Q: What is the target, and where is its binding site?

A: It is a thioredoxin-like protein from Denvervirus, possibly a single domain of it. The site spans several strands, a helix and neighbouring loops.

Q: The target sequence is: MKVIVYSRNKCMQCKMMKNFFNGLKIPFQEVNVDEDEVGMNELKMLGFQSVPVTHIVNEEGHHWIKGFAPHKVKDAMKL

The starting nanobody, numbered sequentially along its chain, is: QVQLVETGGGLVQAGGSLRLSCATSGFSVSNNAVGWYRQAPGKERELVASINLNGEPDYADSVKGRFTISRDNAKNTISLEMNSLKPDDTAVYYCNIIKLRHAPPPNWGQGTQVTVSS

A model of the two together, with the target as the first chain:
């Protein structure tokens, strides 16, 4: 299972989402779109207008969670 | 497992039209950003048309105004209507989910050959 959090600077919901993963000791990769042009272009191509966006890749495929939504993240991770 | 089957290619004269179809299984076209890629001999595979997670289409500049991407969520298919074809459109065409740096797409299908003669 792979977890990617798309974030940017000065984003409270991004901080909350990262704190959620850190509190559960779940490893994740951060893509800060203010520092990563490829990541910014990926969000635009996918149709996302804002951060955070959590991308979960598991046996069932790809899951995209917009915003601070820990319950949707738990469901996708089957926690 | 994901399977992708492209059909609808063929030989057509410049100015002609073709409609490509992509039958997908193992994922939902409505829950993924999807697209059509093409690969000409000696060139890298390039994205030419896509539909994002919101259902909004986007096109490479080289095909804008001539190609139309669509999807049918009930049939789990993706289509590409190609009009005003040019010899430069000659390539093998592939469908897939959109390639991401951290999550590469599944294995490619065999593709469908489009050949545009002058």
């Amino acid at each position: 299972m792979k977890v990617i959090v798309y974030s940017r600077n000065k984003c409270m919901q991004c901080k909350m989402m990262k704190n959620f993963f850190n509190g559960l000791k779940i490893p994740f990769q951060e893509v800060n779109v203010d520092e990563d042009e490829v990541g910014m272009n990926e969000l635009k191509m996918l149709g996302f207008q804002s951060v955070p966006v959590t991308h979960i890749v598991n046996e069932e495929g790809h899951h995209w969670i917009k915003g601070f939504a820990p319950h949707k993240v738990k469901d996708a991770m089957k926690l | 497992q994901v399977q992708l089957v492209e059909t609808g290619g063929g030989l057509v004269q410049a100015g002609g039209s073709l409609r490509l179809s992509c039958a997908t299984s193992g994922f939902s076209v409505s829950n993924n950003a999807v697209g059509w890629y093409r690969q000409a001999p000696g060139k890298e595979r390039e994205l030419v048309a896509s539909i994002n997670l919101n259902g909004e289409p986007d096109y490479a500049d080289s095909v804008k105004g001539r190609f139309t991407i669509s999807r049918d969520n009930a049939k789990n298919t993706i289509s590409l209507e190609m009009n005003s074809l040019k010899p430069d459109d000659t390539a093998v065409y592939y469908c897939n989910i959109i390639k991401l740096r951290h999550a590469p797409p599944p294995n490619w299908g065999q593709g469908t050959q489009v050949t545009v003669s002058s």

How are substitutions judged?

A: Each candidate is compared with the parent sequence, the best design so far. All structures and effects come from computation, not from experiment.

Q: The first candidate carries L53E and A103V. What do the original residues touch?

A: In CDR2, L53 makes a backbone hydrogen bond with target L46 and packs against L46, F48 and W64. In CDR3, A103 grazes target H55, V57 and H62. The pair scores far below the parent, with no reliable pose. A charge in that hydrophobic patch is probably costly, though valine may contribute.

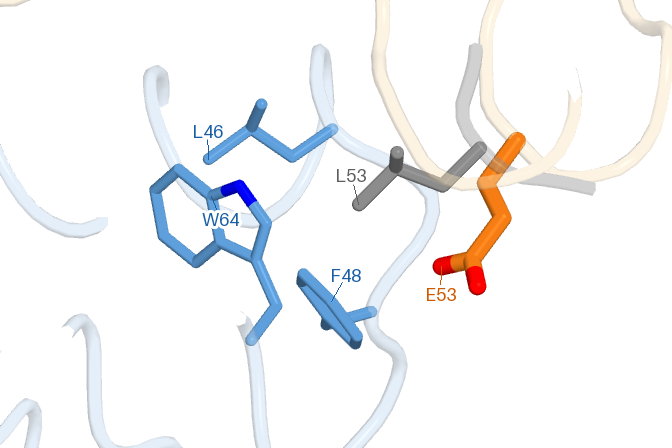
L53E beside target L46, F48 and W64, with the old side chain gray, the new one orange and target residues blue. Dashes in these pictures mark polar contacts in a single prediction; the text counts only contacts that most of the models share.

Q: What about A33I, in CDR1?

A: A33 only brushes target L46. Computed binding drops sharply, and the complex cannot be modelled confidently. There may be too little room for a branched side chain.

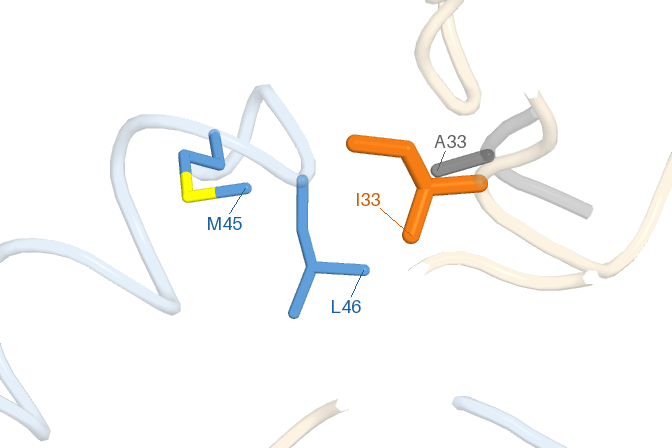
A33I near target M45 and L46.

Q: And R101M with A103T, both in CDR3?

A: R101 forms a salt bridge with target D36, packs against V38 and hydrogen-bonds to E42 through backbone; A103 lies lightly against the strands. This candidate underperforms in silico. Methionine keeps the V38 and E42 contacts but loses the salt bridge, while threonine packs against target H55. Binder H102 trades target I4 and Q29 for D36 and E42. The lost charge pair is a plausible cause, but the substitutions are not separated.

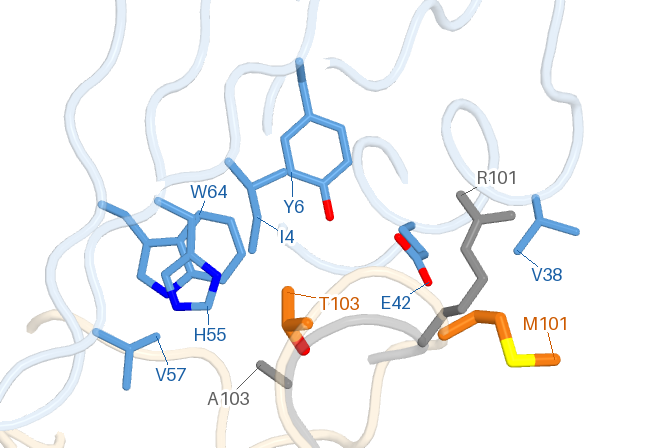
R101M and A103T among target V38, E42, H55 and V57.

Q: How does N52G with P106D fare?

A: N52, in CDR2, rests on target L46 and G47, while P106, in CDR3, has no steady contact. The calculation favors the pair, and it becomes the parent sequence. Glycine just skims target M45 and L46, and aspartate makes no lasting contact. Binder A33 now packs against L46, and N54 against G47 in place of its hydrogen bond there. Binder L53 loses its L46 packing, and H102 loses target V31. Removing a side chain may let the loops settle differently, but neither substitution can be credited alone.

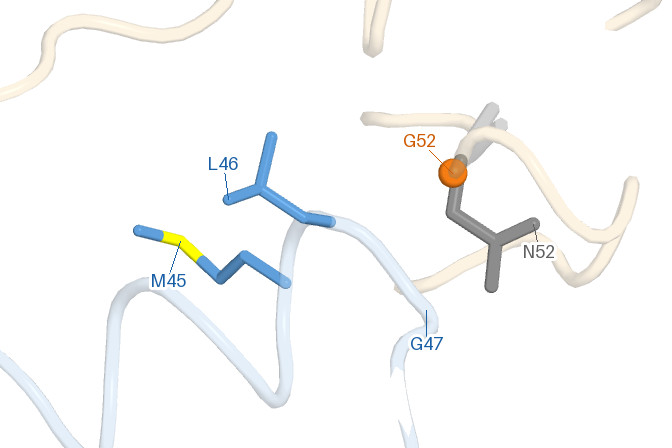
N52G beside target M45, L46 and G47.

Q: On that parent, what does N54K do?

A: N54, in CDR2, lies against target G47. Computed binding goes down. The lysine ends up near target K66, suggesting repulsion between like charges, and binder H102 loses its packing with target Q29.

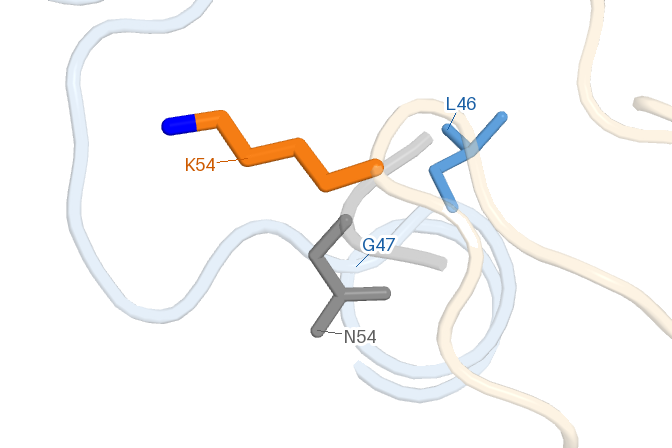
N54K near target L46 and G47.

Q: What happens with H102R, in CDR3?

A: H102 hydrogen-bonds to target K2 through backbone, packs against I4 and Q29, and also hydrogen-bonds to Q29. Arginine is predicted to be severely damaging, and no dependable pose emerges. A long, charged chain may fit this strand surface less well than a flat ring.

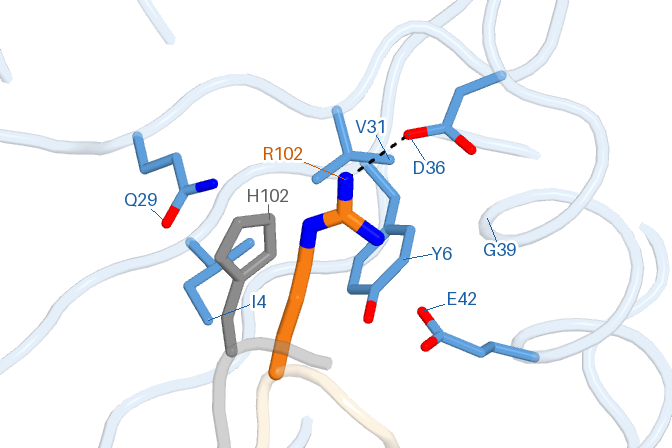
H102R with target I4, Y6, Q29 and V31.

Q: And R101Y?

A: R101 pairs with target D36 and contacts V38 and E42. The candidate scores well below the parent, and its placement is uncertain. Like methionine, tyrosine cannot form the salt bridge, and its rigid ring may also be harder to accommodate.

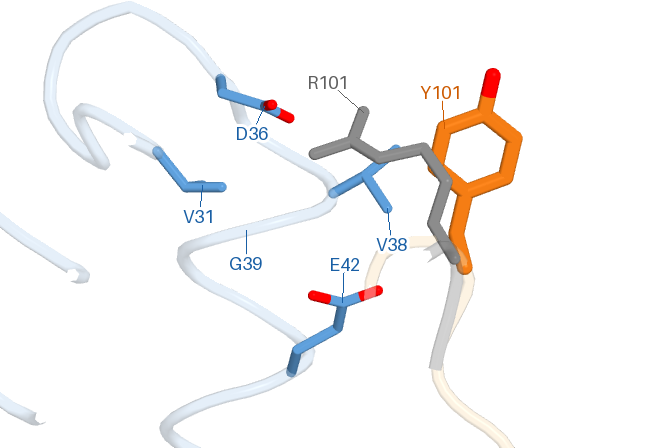
R101Y beside target D36, V38 and E42.

Q: How about G52V with H102Q?

A: G52 sits lightly against target M45 and L46, and H102 engages K2, I4 and Q29. The calculation strongly disfavors the combination and gives no trustworthy pose. Valine could crowd CDR2, or glutamine could lack the ring's packing surface.

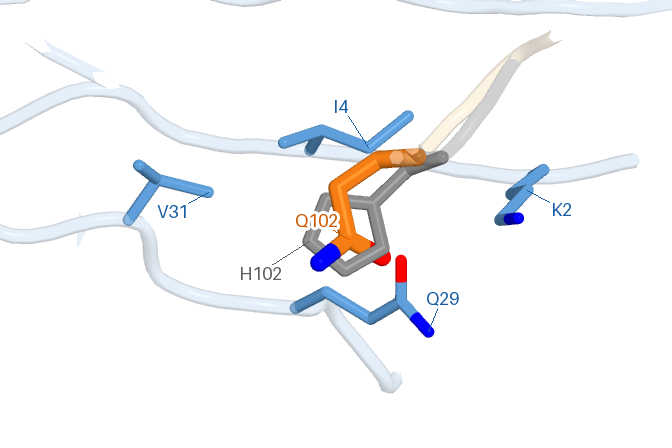
H102Q among target K2, I4, Q29 and V31.

Q: What if H102Q comes with L53I?

A: H102 has those same contacts, while L53 bonds to the backbone of target L46 and packs against F48 and W64. Computed binding falls steeply, again without a settled pose. The shared glutamine is a suspect, but it never appears alone, and isoleucine's branching near the backbone could also interfere.

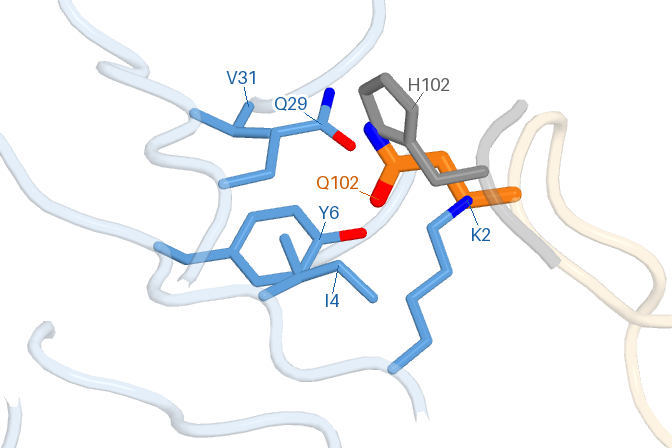
H102Q with target K2, I4, Y6, Q29 and V31.

Q: What do I98W and A103Y do together in CDR3?

A: I98 packs against target M45, and A103 grazes H55, V57 and H62. This candidate underperforms badly in silico. Tryptophan packs against target E42 and M45, tyrosine against K2, H55, V57 and H62, and binder L53 regains its L46 packing. However, binder I97 loses target H62, L100 loses L46, and H102 loses its bond to K2. The large rings seem to gain contacts by displacing their neighbours.

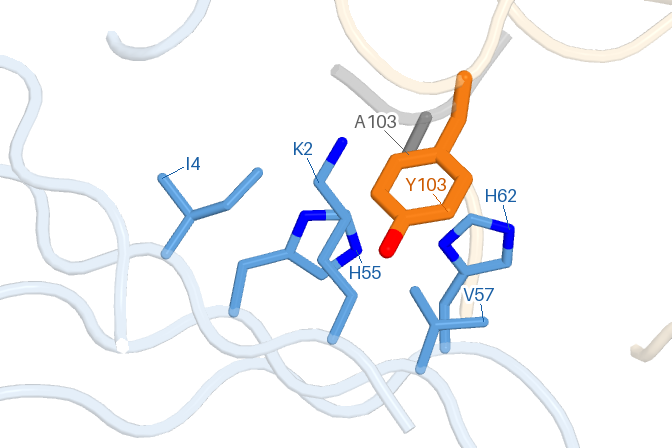
A103Y against target K2, H55, V57 and H62.

Q: And G52L with N54Y, in CDR2?

A: G52 skims target M45 and L46, and N54 rests on G47. The pair is heavily disfavored by the calculation, with no clear binding mode. Added bulk at either position might keep the loop off the target.

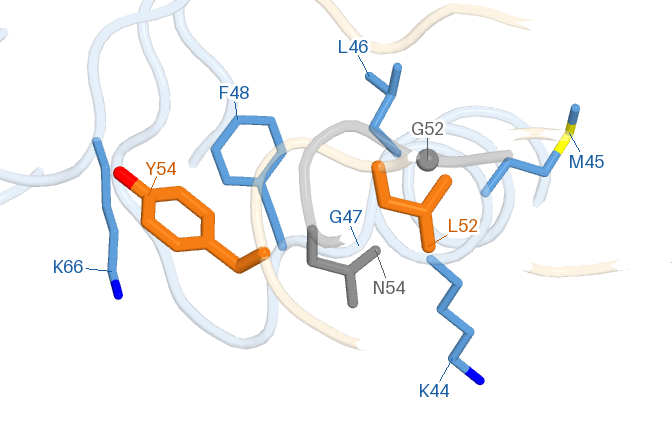
G52L and N54Y near target M45, L46, G47 and K66.

Q: What about I98F with A103M?

A: I98 leans on target M45, and A103 has only glancing contact with the strands. The candidate scores far below the parent and cannot be placed reliably. Both side chains grow, so crowding is plausible, though its source is unresolved.

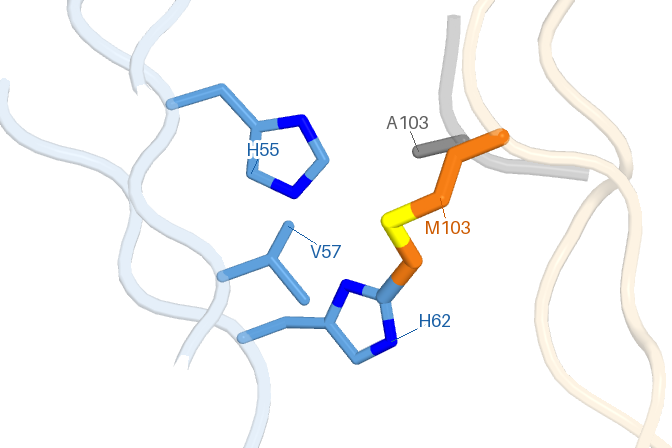
A103M beside target H55, V57 and H62.

Q: How does L100P fare, in CDR3?

A: L100 packs against target E42, L46 and W64, between helix and sheet. Proline is predicted to be very damaging, leaving the pose undetermined. It probably removes hydrophobic packing while constraining the loop's backbone.

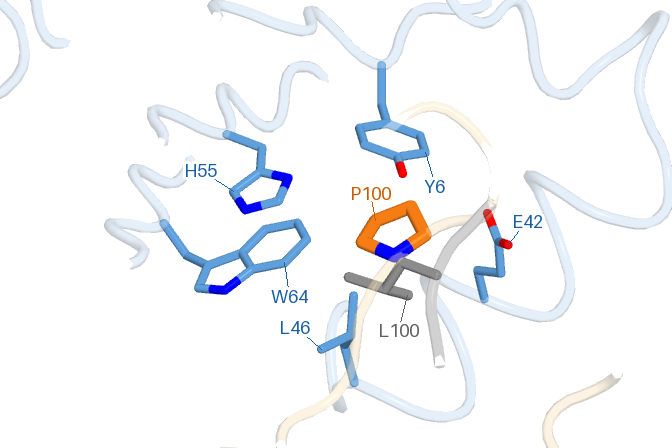
L100P among target E42, L46 and W64.

Q: And N32Y, in CDR1?

A: N32 makes only faint contact with target H62 and W64. Computed binding goes down markedly, and no convincing pose results. Those sparse contacts do not explain the loss, though the ring may not fit.

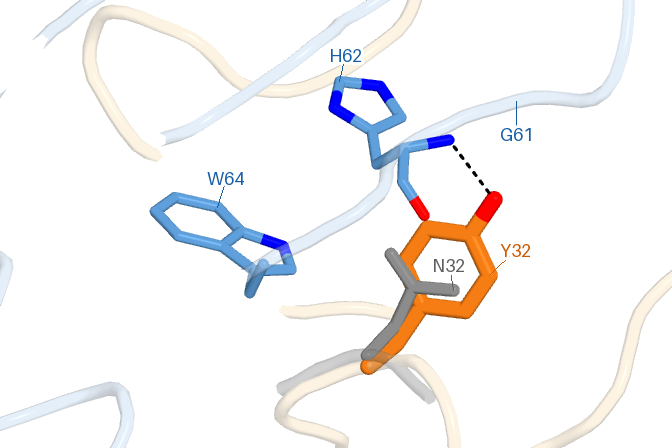
N32Y near target G61, H62 and W64.

Q: What does H102Y do?

A: H102 bonds to target K2 and Q29 and packs against I4 and Q29. Tyrosine outperforms it in silico, and this candidate becomes the parent sequence. It keeps the K2 backbone bond and the packing, and adds target V31. The Q29 hydrogen bond disappears, as does binder I97's contact with target H62. A broader ring probably covers the hydrophobic I4 and V31 better, outweighing those losses.

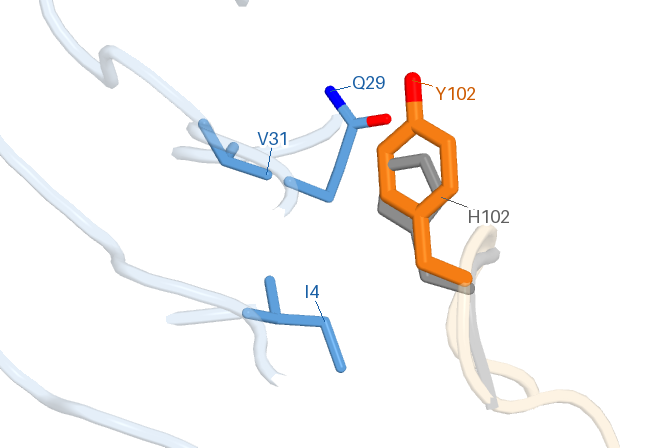
H102Y against target I4, Q29 and V31.

Q: On that parent, what about N54R?

A: N54 still lies against target G47. Arginine is strongly disfavored by the calculation and only brushes target G47 and Q49. Together with the lysine result, this suggests that long, positive side chains suit the spot poorly.

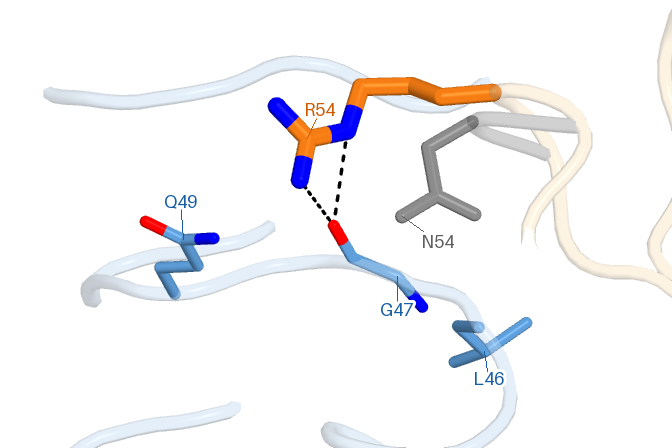
N54R near target L46, G47 and Q49.

Q: Which design is best overall?

A: The one carrying N52G, H102Y and P106D, which scores far above the start and has a confidently predicted interface: QVQLVETGGGLVQAGGSLRLSCATSGFSVSNNAVGWYRQAPGKERELVASIGLNGEPDYADSVKGRFTISRDNAKNTISLEMNSLKPDDTAVYYCNIIKLRYAPPDNWGQGTQVTVSS

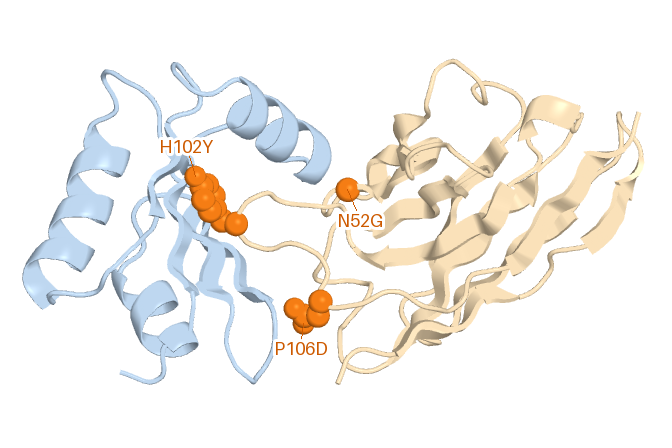
The final complex, with the target pale blue, the binder pale orange and side chains that differ from the start as orange spheres.

Q: So what does this target want from a binder?

A: The predictions favor leucines at binder positions 53 and 100 against the patch formed by target L46, F48 and W64, with I98 against M45 and L46. They favor arginine at 101 to pair with target D36, and tyrosine at 102 to cover I4, Q29 and V31 while bonding to K2 through backbone. In CDR1, N31 adds a backbone bond to target W64, and N32 packs against H62.

Compact residues are preferred around these anchors: A33, G52, N54 and A103, although the evidence at 52 and 103 comes only from paired substitutions. The calculations argue against positive charge at 54 or 102, proline at 100, uncharged replacements at 101 and extra bulk at 32 or 33, and less directly against a charge at 53 or large rings at 98.